# Reading a Nanobody Interface Around an Acidic Strand

A single aspartate stands out on this target: it lies on a strand, has a lysine two residues before it, and is close to an apolar helix. A binder here must deal with charge and grease at once. The target is a DUF211 domain-containing protein from Nitrososphaerota, and the binder is a nanobody.

Target sequence: MPEGSKIAISKIVFDILKPHIPPLVDFVTEIASVSGLEKVDATIVEVDADTDTVKLVVEGNDINLEKLKEVIKKTGAVIHSIDQVVAVKR

Starting nanobody sequence: QVQLQESGGGLVQAGGSLRLSCAASGTIFSLNTLGWYRQAPGKERELVASINSGGSTKYADSVKGRFTISRDNAKNTVYLQMNSLKPEDTAVYYCAVLENLDPTGYRFELYWGQGTQVTVSS

All structures and binding outcomes here are computed estimates; none has been measured.

The aspartate is D41 of the target. In the starting model, the nanobody's R107 forms a salt bridge with it. The nanobody's E109 forms a salt bridge with target K39 but also places a like charge near D41. Nearby, binder residues L98, F108 and L110 cover the target helix, touching L24, V25, V28 and A32 between them. Three CDR3 residues, Y106, F108 and L110, also pair backbone to backbone with target strand residues I44, A42 and V40. Outside CDR3, binder K58 forms a salt bridge with target D26, and W112 packs against A32, L37, E38 and V40.

Each question below changes the reference, meaning the best design so far. The starting nanobody is the first reference.

## The end of CDR3 and the helix

What follows from Y to D at position 111, near the end of CDR3? The edit is predicted to destabilize the complex strongly, so the reference stays. Y111 packs on target K39; with D111 the model finds no placement it can trust, so no replacement contacts can be read. An acid might be expected to suit a lysine, and losing one packing contact seems too little to explain so large a drop. The contacts leave this result largely unexplained.

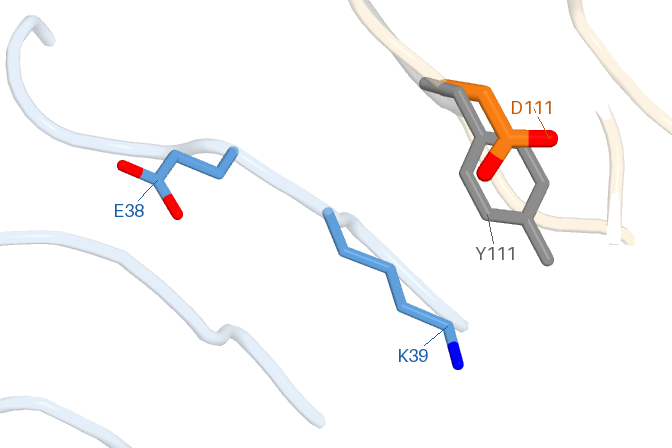
Y111D laid onto the earlier design's pose, with the old side chain in gray, the new one in orange and target residues E38 and K39 in blue. Throughout, dashed lines are the polar contacts of just the one model drawn; a bond that most other predictions lack is treated as absent in the text.

Can a branched aliphatic replace an aromatic ring against the helix, with F to I at position 108? Predicted affinity is essentially unchanged, and the reference keeps F108. Both side chains pack on L24 and V25, and both residues keep the backbone hydrogen bond with A42. I108 also reaches V28, while Y111 loses its packing on K39. The likely reason for the even result is that both side chains are apolar, as is this patch of the target.

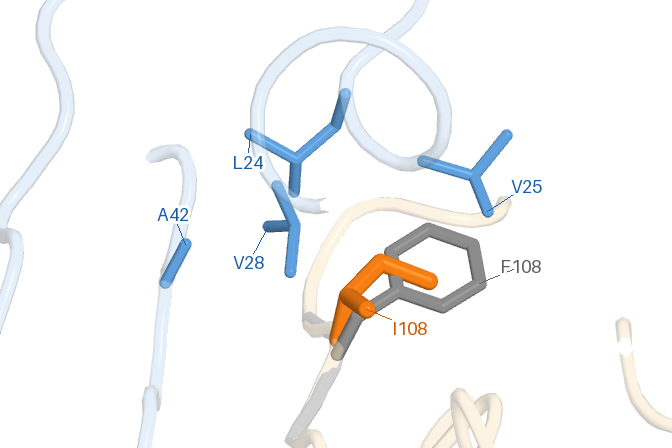
F108I in close-up, with target residues L24, V25, V28 and A42.

## The strand-paired stretch

How does the far end of the paired stretch respond to Y to T at position 106? The edit is computed to be unfavorable, and the reference is kept. Y106 packs on target I44 and V47 and shares a backbone hydrogen bond with I44. No dependable pose emerges for T106. Threonine is much smaller, so it probably cannot cover the same apolar surface.

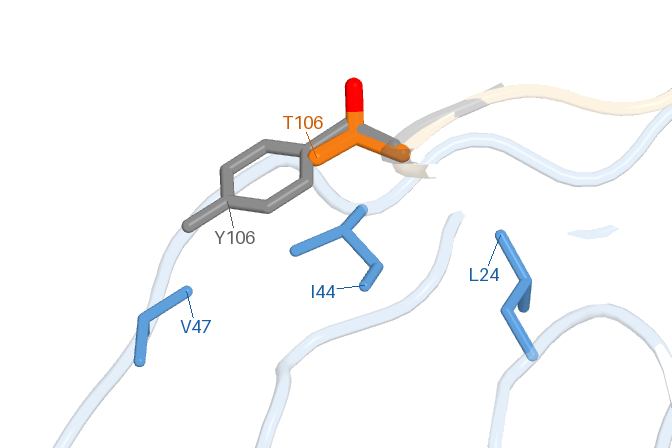
Y106T in close-up, with target residues L24, I44 and V47.

Next to it sits a glycine with hardly any contact to the target. What does G to R at position 105 do? It is predicted to be strongly destabilizing, so G105 remains in the reference. The glycine only grazes L24 and I44, and the model cannot place the arginine version with confidence. A long, charged side chain may be hard to accommodate where there was none, though no contact shows this directly.

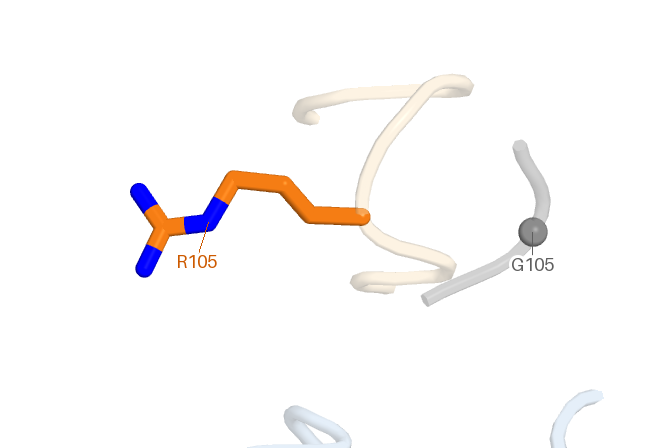
G105R laid onto the earlier design's pose, with no target residue close enough to be drawn.

If phenylalanine works at position 108, will its near twin, with F to Y at position 108? Predicted affinity is far lower, and the edit is not carried forward. F108 packs on L24 and V25 and pairs with A42 through the backbone; the tyrosine version has no reliable pose to compare. The two side chains differ by one hydroxyl, so a plausible reading is that this apolar patch has little room for a polar group.

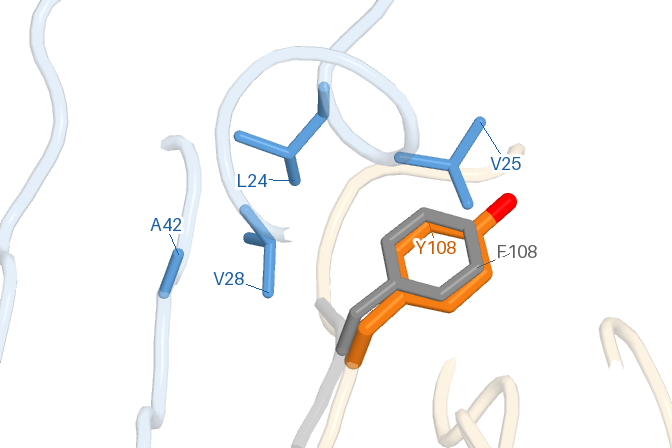
F108Y in close-up, with target residues L24, V25, V28 and A42.

Position 109 lies between a target lysine and a target aspartate. Which way does the balance tip with E to R at position 109? The edit is predicted to stabilize the complex, and R109 joins the reference. E109 has a salt bridge with K39 and a like charge near D41. R109 reverses both: it forms a salt bridge with D41 and sits near the like charge of K39, while still packing on both. The gain suggests that pairing with D41 is worth more here than pairing with K39.

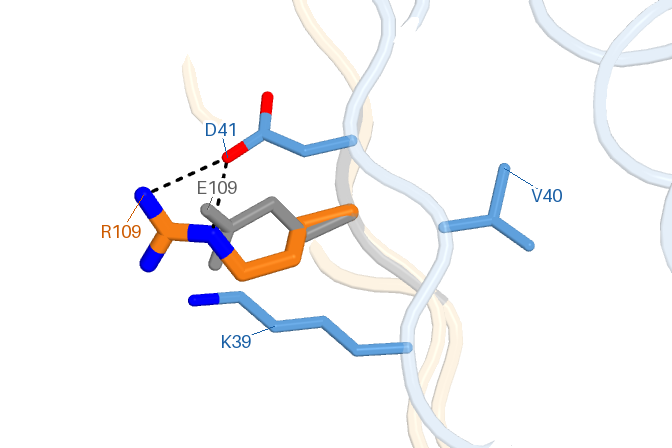
E109R in close-up, with target residues K39, V40 and D41.

## The apolar helix face

At the start of CDR3, what does L to T at position 98 cost or gain? It is computed to be highly unfavorable, and the reference keeps L98. In the current reference, L98 packs on V25 of the target helix. The threonine version gives no trustworthy pose. Threonine is smaller and more polar, which probably suits this apolar surface poorly.

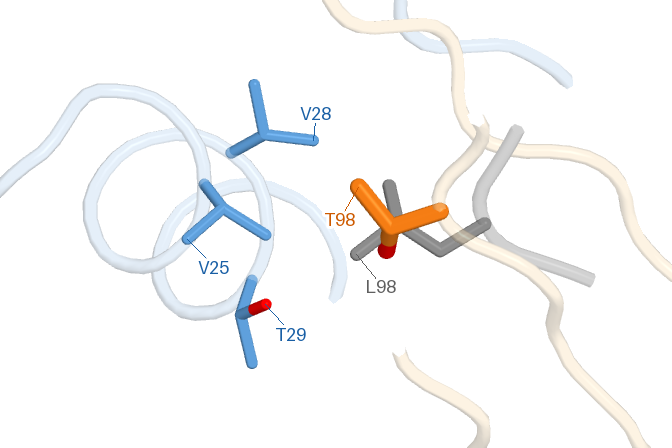
L98T in close-up, with target residues V25, V28 and T29.

Now that R109 is in place, does F to I at position 108 behave as it did beside E109? This time the edit is predicted to be strongly stabilizing, and I108 enters the reference alongside R109. Locally the change looks the same as before: packing on L24 and V25 is kept, V28 is added, and the backbone bond with A42 remains. Elsewhere, T33 gains packing on V25, L47 on T29, and K58 a salt bridge with D26. Against that, E44 loses K67, R45 its hydrogen bond to the backbone of L37, and R107 its packing on T43. The benefit appears to depend on the neighboring residue, but the contacts do not say how.

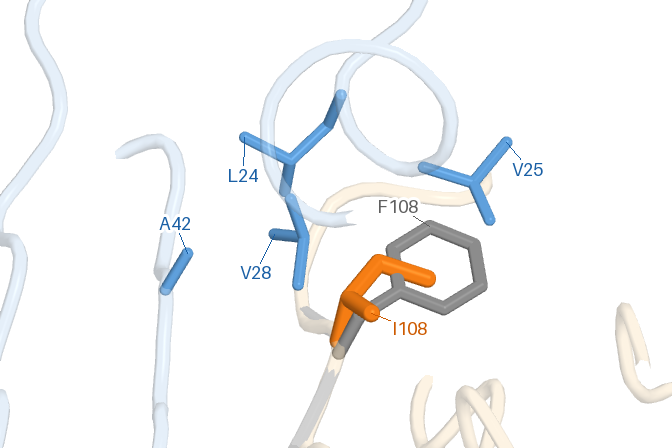
F108I in close-up, with target residues L24, V25, V28 and A42.

## Beside D41

Does position 109 need a charge, or will an apolar chain do, as with R to L at position 109? Predicted affinity falls sharply, and R109 stays. The salt bridge with D41 gives way to packing on K39 and D41. L110 gains V28 and W112 gains L37, while T33 loses V25. Those added contacts do not rescue the design, probably because leucine cannot answer the charge on D41.

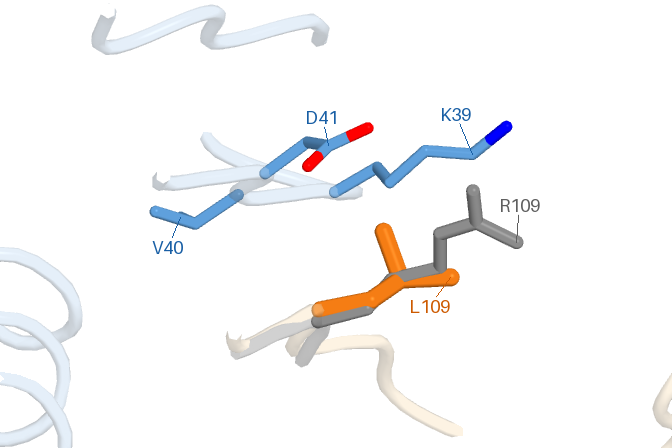
R109L in close-up, with target residues K39, V40 and D41.

Could a small polar group be enough, with R to S at position 109? This too is predicted to destabilize the complex by a wide margin, leaving the reference unchanged. S109 still makes a hydrogen bond to D41, R107 gains packing on T43, and L110 gains V28. The likely shortfall is charge: serine is polar but cannot form a salt bridge.

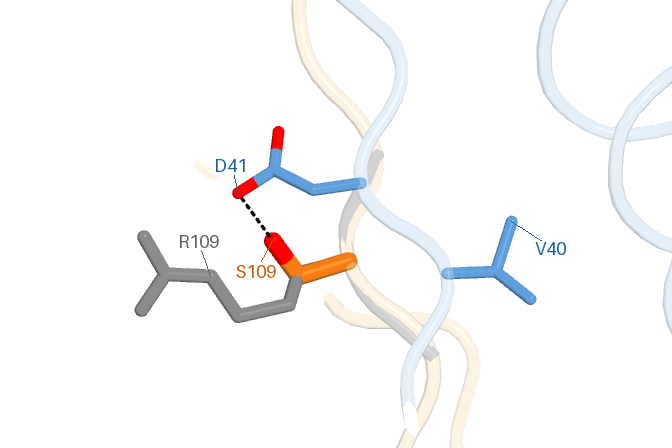
R109S in close-up, with target residues V40 and D41.

## Along CDR3, from strand to helix

Would lysine fare differently from arginine at the glycine, with G to K at position 105? It is computed to be very unfavorable, and G105 is retained. K105 only skims L24 and I44, so the long chain gains no real contact. R107 picks up T43, but Y106 loses its packing on V47. As with arginine, a bulky charged side chain seems ill suited to this spot.

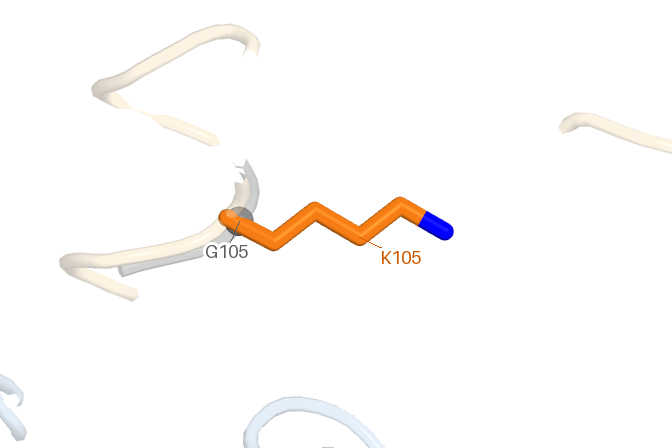
G105K in close-up, with no target residue close enough to be drawn.

With isoleucine now in the reference, what does I to Y at position 108 bring? Predicted affinity is much lower, and I108 remains. Y108 keeps L24, V25 and the backbone bond with A42 but loses V28. L98 also loses T29, and L110 loses its packing on V40. The tyrosine hydroxyl is again a reasonable suspect, since phenylalanine, its apolar counterpart, is tolerated here.

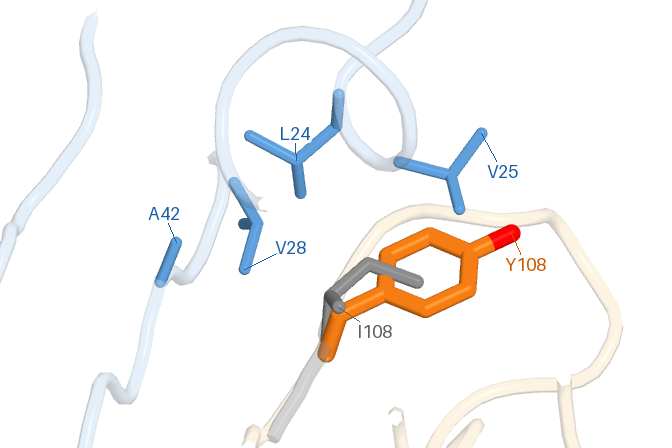
I108Y in close-up, with target residues L24, V25, V28 and A42.

How much can the shape of an apolar side chain matter, as in L to I at position 110? The edit is predicted to be heavily destabilizing, so the reference holds. I110 keeps its backbone bond and packing with V40 but loses A32 on the helix. W112 loses its hydrogen bond to the backbone of L37, while R107 gains T43. Isoleucine is as apolar as leucine but branches differently, which may explain the lost helix contact; the size of the drop is harder to account for.

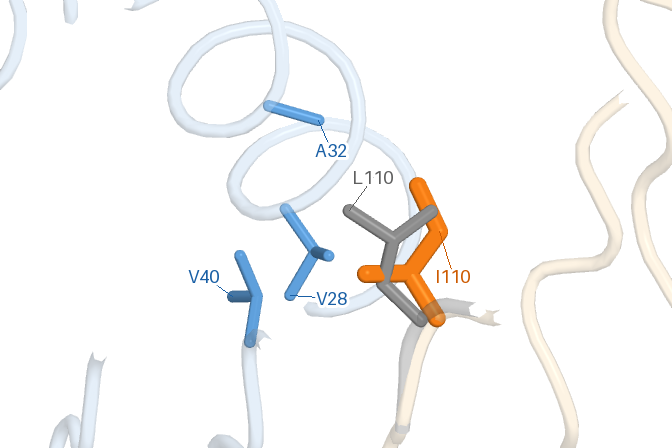
L110I in close-up, with target residues V28, A32 and V40.

R107 also faces D41. Can an aromatic hydroxyl stand in for it, with R to Y at position 107? The swap is computed to be unfavorable, and R107 stays. Y107 makes a hydrogen bond to D41 and packs on it, but the salt bridge is gone. Losing the positive charge opposite an aspartate is the probable cost.

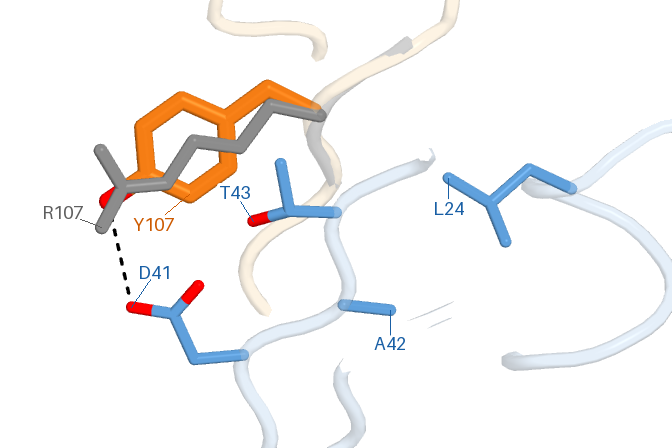
R107Y in close-up, with target residues L24, D41, A42 and T43.

What if the side chain facing the helix carries a charge, with I to K at position 108? Predicted affinity drops steeply, and the edit is set aside. I108 packs on L24, V25 and V28; for K108 the model offers no pose worth reading. A charged amine among apolar side chains is a likely mismatch.

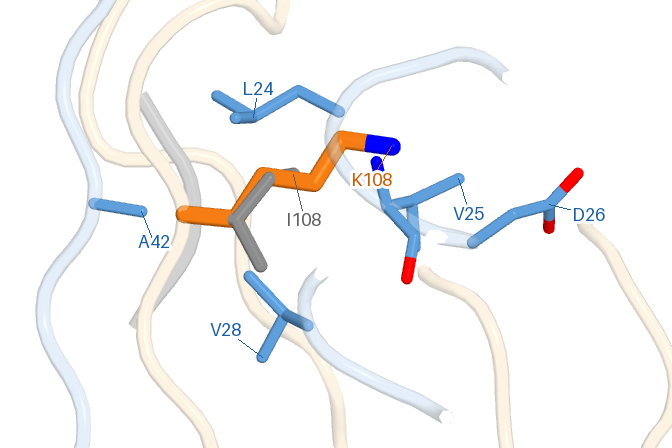
I108K laid onto the earlier design's pose, with target residues L24, V25, D26, V28 and A42.

Is there room for a larger apolar group on the helix, with L to F at position 98? The edit is predicted to stabilize the complex, and F98 becomes part of the reference. It keeps L98's packing on V25, V28 and T29 and adds A32, while L47 loses T29. The broader apolar ring probably covers more of the helix.

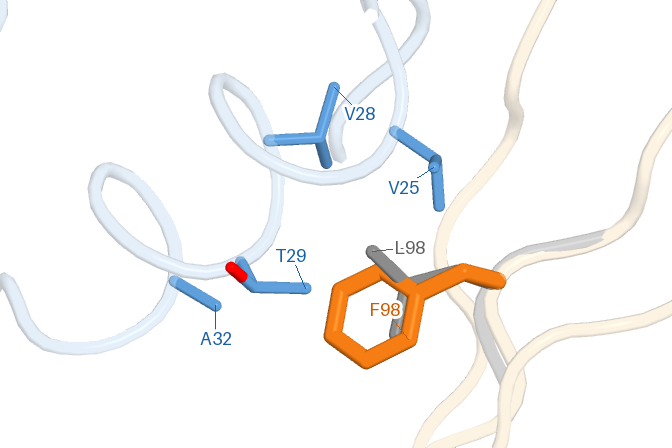
L98F in close-up, with target residues V25, V28, T29 and A32.

## The final complex

The best design overall carries F98, I108 and R109, and its predicted affinity is far higher than that of the starting nanobody.

Final nanobody sequence: QVQLQESGGGLVQAGGSLRLSCAASGTIFSLNTLGWYRQAPGKERELVASINSGGSTKYADSVKGRFTISRDNAKNTVYLQMNSLKPEDTAVYYCAVFENLDPTGYRIRLYWGQGTQVTVSS

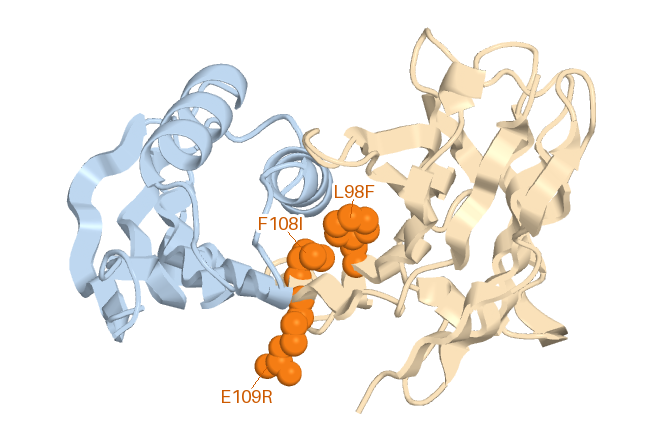
The whole final complex, with the target in pale blue, the binder in pale orange and the side chains that differ from the start as orange spheres.

## What this target wants from a binder

The predictions favor apolar side chains against the target helix. Position 98 should be large and apolar: phenylalanine is favored over leucine, and threonine is strongly disfavored. Position 108 should be apolar too, without tyrosine's hydroxyl or lysine's charge. Isoleucine is the better choice once R109 is present, but no better than phenylalanine beside E109. Position 110 favors leucine over isoleucine.

Around D41, the predictions favor positive charge. Arginine at 109 outperforms glutamate, leucine and serine, and arginine at 107 outperforms tyrosine. A hydrogen bond to D41 alone does not make up for a lost salt bridge at either position.

At the other end of the paired stretch, tyrosine at 106 is favored over threonine, and glycine at 105 over either long, basic residue tried. Aspartate at 111 is best avoided, though the reason is unclear. Binder residues Y37, K58 and W112 also contact the target in the final model, but their own side chains were never varied, so their importance remains open.